# Side-chain changes in a minibinder to a Glycomyces DUF6283 family protein

The target was a DUF6283 family protein from Glycomyces.

Target sequence: MPHRTPPPSNDARAATDPEWVCEDPGGVWGVVRVDNAAGYRRTPCDTCPWRKDAPLGVFPDSVFESSRHTSVHQDWDGVIPNRFGCHSTAPGTGAKASLTCAGFLAVAGHENIGVRLSVLNGSIAPEALQPGDDWPELYSSYDEMAEANRAANAMKRGDR

Starting binder sequence: NLHIELKAVDAEDPNFEEQVEDMVDQLRELIPKSKGKYLKKLYNAFMLKYINVSFDVVVSKKLSEKEKERKLKILDEAKDELDKLFEKYSQ

All structures and binding effects described here were computational predictions, and none was measured in an experiment.

Step 1. Met47Gln, in the second helix of the binder, was predicted to be harmless, performing about as well as the starting design. Methionine had rested against Trp76 in a target loop, and glutamine did the same, while binder Leu48 picked up a contact with target Ile113. Glutamine is polar but has a similar reach, which was probably enough to cover part of the tryptophan ring. The starting design remained the reference, the best design so far.

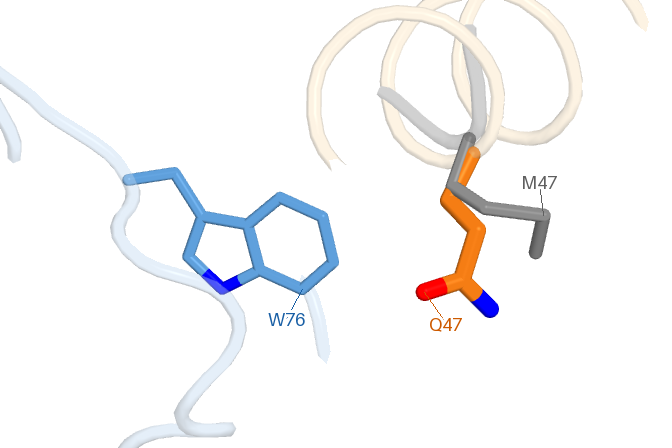
Met47Gln beside target Trp76, with the old side chain in gray, the new one in orange and the target in blue. The close-ups each come from a single predicted structure, whose polar contacts are dashed; the text follows the consensus of the predictions, so the two can differ.

Step 2. With Phe55Leu, farther along the same helix, predicted affinity fell sharply. Phenylalanine had nestled among target His110, Arg116, Val119 and Leu129, whereas the leucine variant could not be placed on the target with confidence. Leucine is also hydrophobic, so the loss suggested that the size or flat shape of the ring mattered. Phe55 was retained.

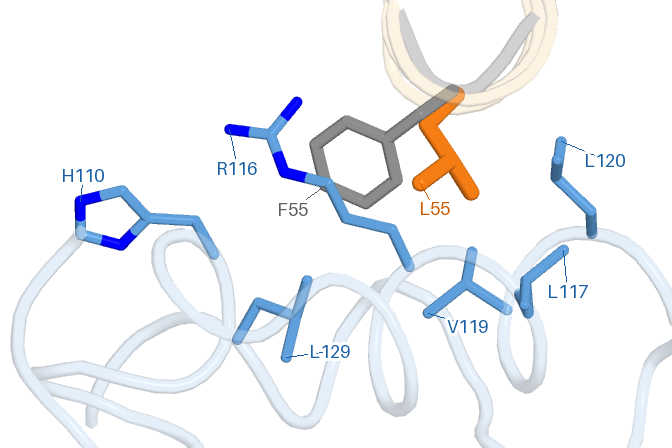
Phe55Leu laid onto the reference pose, with target His110, Arg116, Val119 and Leu129 nearby.

Step 3. Ile51Leu was predicted to be very damaging. The binder's isoleucine had lain against Ile113 and Leu117 on a target helix. Leucine kept both partners and added target Arg116, but binder Leu48 lost its contact with target Trp76. The two isomers branch at different carbons, and the altered shape may have disturbed the surrounding fit, although the contacts hardly accounted for so large a penalty. The reference was unchanged.

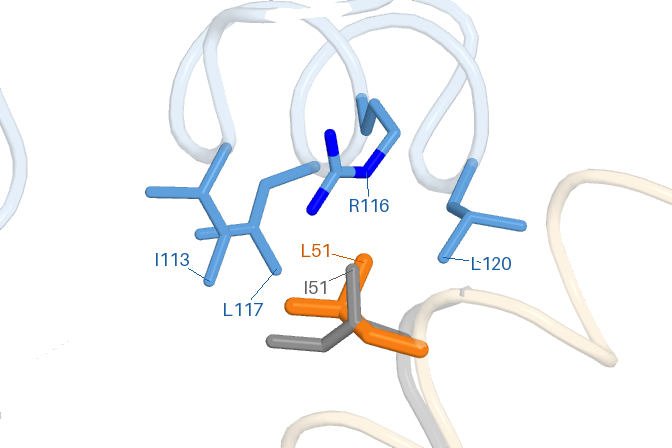
Ile51Leu among target Ile113, Arg116, Leu117 and Leu120.

Step 4. Predicted affinity rose with Asn52Lys. The binder's asparagine had formed a hydrogen bond to target Arg116; lysine packed against that arginine instead, and the neighboring binder Ile51 came into contact with it too. Both lysine and arginine are positively charged, so attraction between their tips was no explanation. More plausibly, the slender hydrocarbon stem of lysine lay along the arginine while its charge remained in water. This variant became the reference.

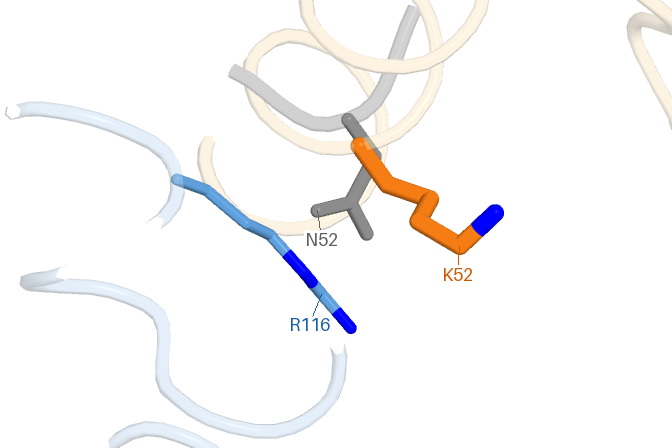
Asn52Lys next to target Arg116.

Step 5. Lys37Glu, a charge reversal earlier in the binder's second helix, was predicted to be tolerated, with little effect either way. Neither side chain made a lasting contact with the target, which probably explained the indifference to charge. A hydrogen bond from the binder's loop residue Lys61 to target Gln130, present in the starting design, reappeared without evident benefit. The change was not carried forward.

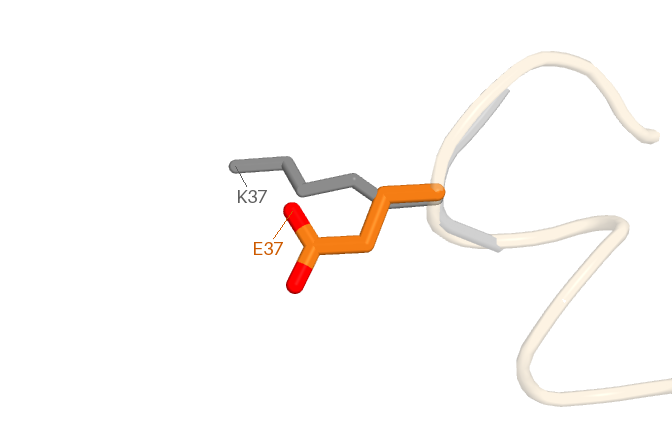
Lys37Glu, with no target residue close enough to be drawn.

Step 6. Leu48Ser was predicted to be advantageous. The binder's leucine had leaned on target Trp76, whereas serine formed a hydrogen bond to the backbone of that residue. Loops often leave backbone groups free to take a partner, and a small hydroxyl-bearing side chain can approach them closely. That bond may have been worth more than the hydrophobic contact it replaced, particularly as binder Met47 still covered the tryptophan. The design carrying Lys52 and Ser48 became the reference.

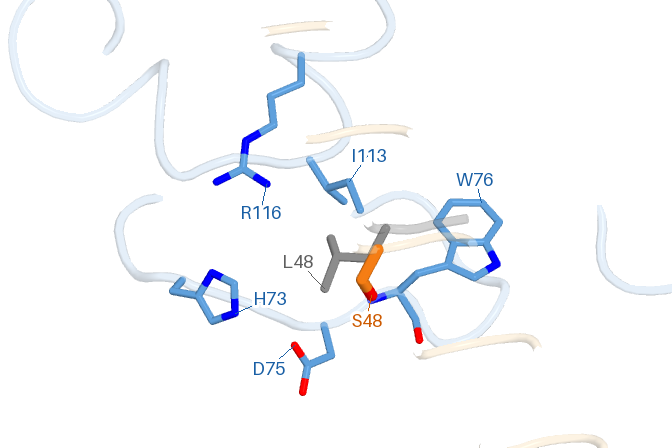
Leu48Ser near target His73, Asp75, Trp76, Ile113 and Arg116.

Step 7. Ile51Leu, now made in the presence of Ser48 and Lys52, caused a large decrease in predicted affinity. In this reference the binder's isoleucine touched target Trp76, Ile113, Arg116 and Leu117, bridging the loop and the helix. Leucine held on to Trp76 and Leu117 but lost Ile113 and Arg116. Its contacts differed from those in step 3, yet the outcome was the same, suggesting that the site favored the particular shape of isoleucine. Ile51 stayed.

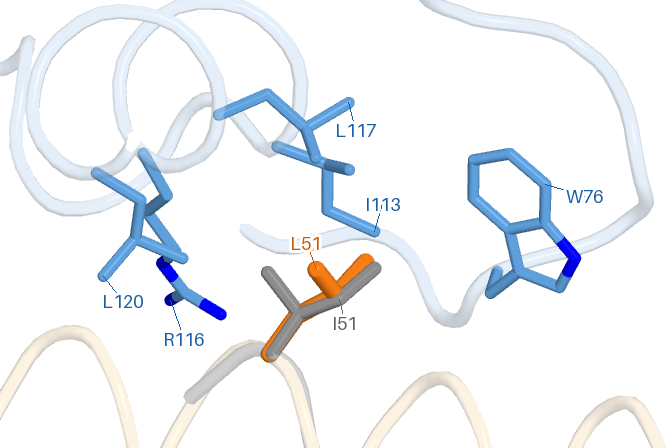
Ile51Leu with target Trp76, Ile113, Arg116, Leu117 and Leu120.

Step 8. Phe55Val was predicted to be severely harmful, and no reliable bound arrangement emerged. Valine is shorter even than leucine and presumably could not span the space between target His110, Arg116, Val119 and Leu129 that the ring had filled. Its branching next to the backbone also makes it a poor helix former. The reference kept its phenylalanine.

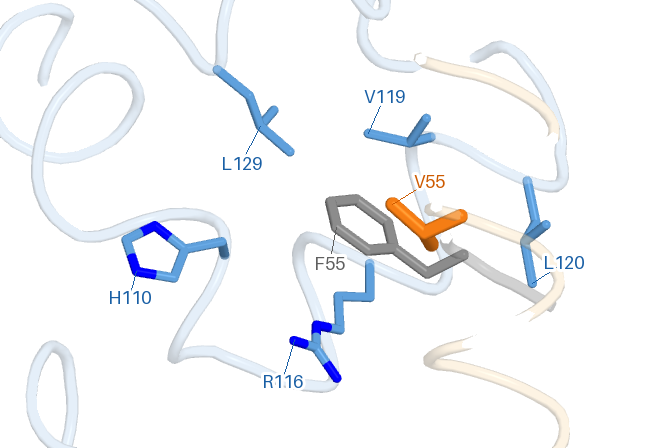
Phe55Val with target His110, Arg116, Val119, Leu120 and Leu129.

Step 9. Predicted affinity was essentially unchanged by Met47Phe. Like methionine, phenylalanine packed against target Trp76. Elsewhere, binder Ile51 gained a contact with target Leu120, while binder Ser48 lost its hydrogen bond to the Trp76 backbone, and these shifts may have offset each other. Together with step 1, this suggested that position 47 could accept quite different side chains able to reach the tryptophan. Met47 was kept.

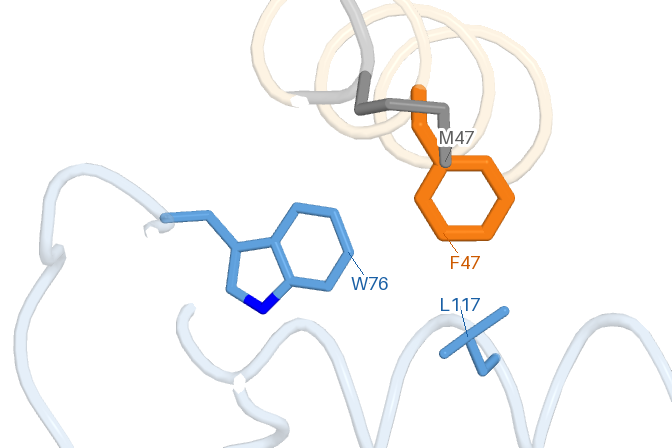
Met47Phe beside target Trp76 and Leu117.

Step 10. Phe55Glu lowered predicted affinity greatly. The binder was modelled in a different pose, in which glutamate only grazed target Thr47 and Pro55, in place of the ring's contacts with His110, Arg116, Val119 and Leu129. An acid might have seemed a natural partner for target Arg116, but it lacked the broad nonpolar face of phenylalanine, and burying its charge beside valine and leucine would probably have been costly. The change was discarded.

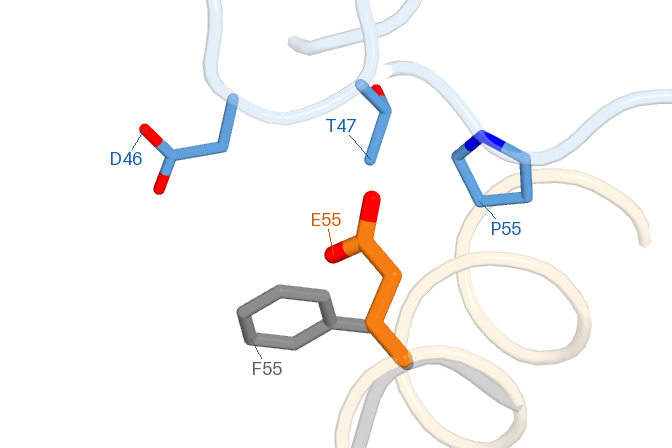
Phe55Glu with the reference binder laid onto the new pose, near target Asp46, Thr47 and Pro55.

Step 11. Tyr43Lys was predicted to be harmless but brought no gain. The binder's tyrosine had only brushed target Trp76, and lysine made no persistent contact with the target. Unlike the ring at position 55, this aromatic side chain lay at the margin of the interface and apparently contributed little. The reference stood.

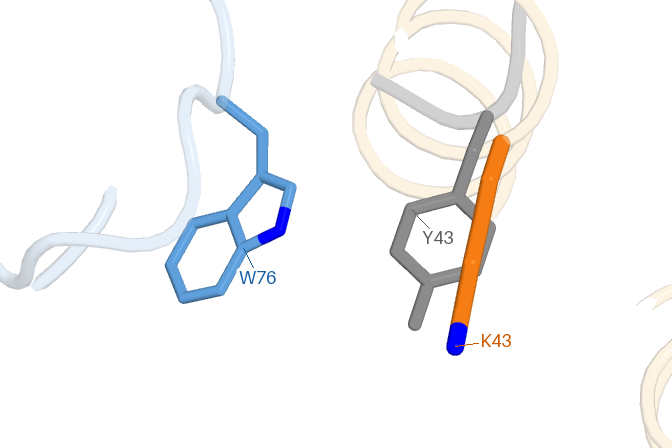
Tyr43Lys near target Trp76.

Step 12. Predicted affinity fell steeply with Phe55Asp, and the variant had no dependable pose. Aspartate is short and charged, and so offered neither the reach nor the nonpolar surface with which phenylalanine had met target Val119 and Leu129. As with glutamate, the prospect of pairing with target Arg116 did not appear to compensate. Phe55 remained.

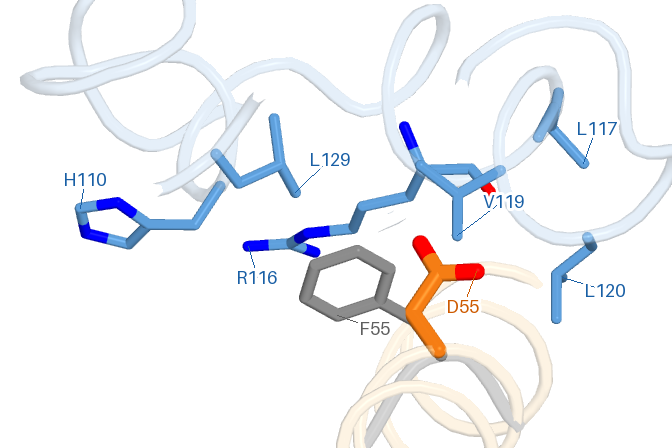
Phe55Asp laid onto the reference pose, with target His110, Arg116, Val119 and Leu129 nearby.

Step 13. Lys52Tyr was predicted to be highly damaging. The binder's lysine had packed only against target Arg116. Tyrosine touched target His73, Ile113 and Arg116, and formed hydrogen bonds to His73 and the backbone of Gln74. These richer contacts did not explain the outcome. One possibility was that a bulky, rigid ring strained the fit where the smaller asparagine and the flexible lysine had not. Lys52 was retained.

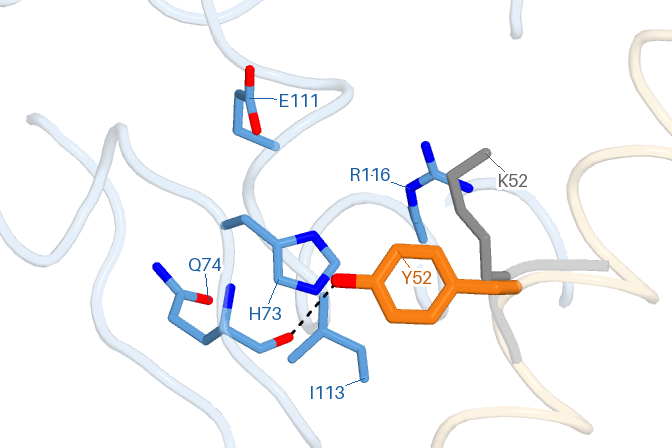
Lys52Tyr among target His73, Gln74, Glu111, Ile113 and Arg116.

Step 14. Phe55Leu, this time in the reference carrying Ser48 and Lys52, was predicted to be very harmful. As in step 2, removing the ring from among target His110, Arg116, Val119 and Leu129 left the binder without a credible pose. The gains at positions 48 and 52 evidently could not make up for that loss, and the change was dropped.

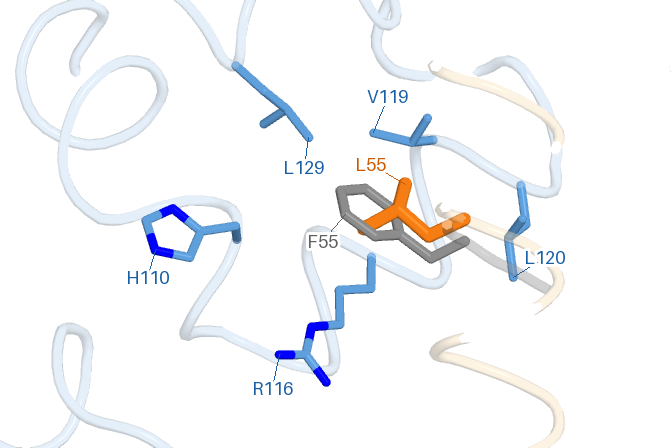
Phe55Leu with target His110, Arg116, Val119, Leu120 and Leu129.

Step 15. With Phe55Met, predicted affinity decreased drastically, and the binder's placement was again uncertain. Methionine is long, hydrophobic and adaptable, yet it did not stand in for the ring between target His110, Arg116, Val119 and Leu129. This strengthened the inference that the site needed a broad, rigid, flat surface as well as nonpolar character. The reference was left as it was.

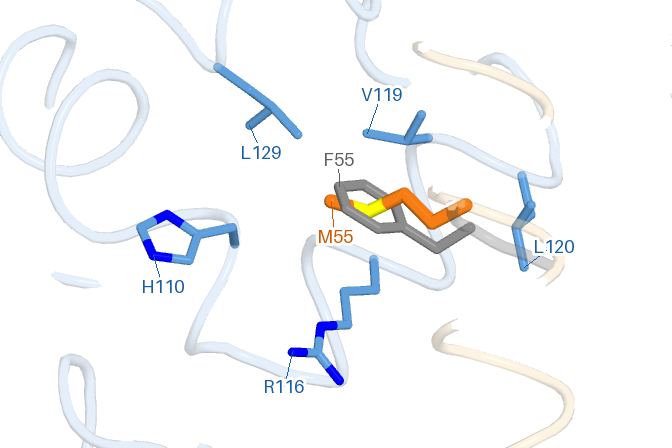
Phe55Met with target His110, Arg116, Val119, Leu120 and Leu129.

The best design overall was the one reached in step 6, carrying Leu48Ser/Asn52Lys. Its predicted affinity was far higher than that of the starting design, and its interface was modelled with confidence.

Final binder sequence: NLHIELKAVDAEDPNFEEQVEDMVDQLRELIPKSKGKYLKKLYNAFMSKYIKVSFDVVVSKKLSEKEKERKLKILDEAKDELDKLFEKYSQ

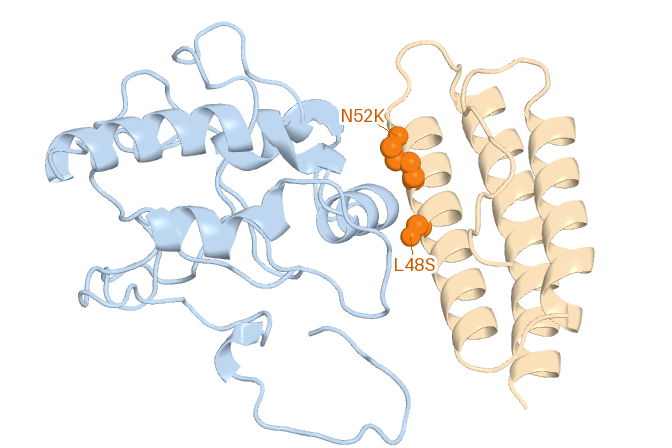
The whole final complex, with the target in pale blue, the binder in pale orange and the changed side chains, Ser48 and Lys52, as orange spheres.

The predictions favored a binder that laid one helix across the target's helical surface from His110 to Leu129 and the adjoining Trp76 loop. Binder Phe55 and Ile51 appeared to carry this interface. Position 55 needed its phenylalanine ring against target His110, Arg116, Val119 and Leu129, though no other aromatic residue was tried. Position 51 needed the shape of isoleucine between target Trp76, Ile113, Arg116 and Leu117. Beside them, the predictions favored a slender, flexible lysine at 52 along target Arg116 and a small serine at 48 bonding to the Trp76 backbone.

Binder Asn44 also touched target Trp76, and binder Ser54 and Val58 covered target Leu120, but these positions were never varied. Position 47 accepted methionine, glutamine or phenylalanine, and the peripheral positions 37 and 43 tolerated the changes tried. The choices to avoid, on these predictions, were aliphatic or acidic side chains or methionine at 55, leucine at 51, and tyrosine at 52, despite the extra contacts it made.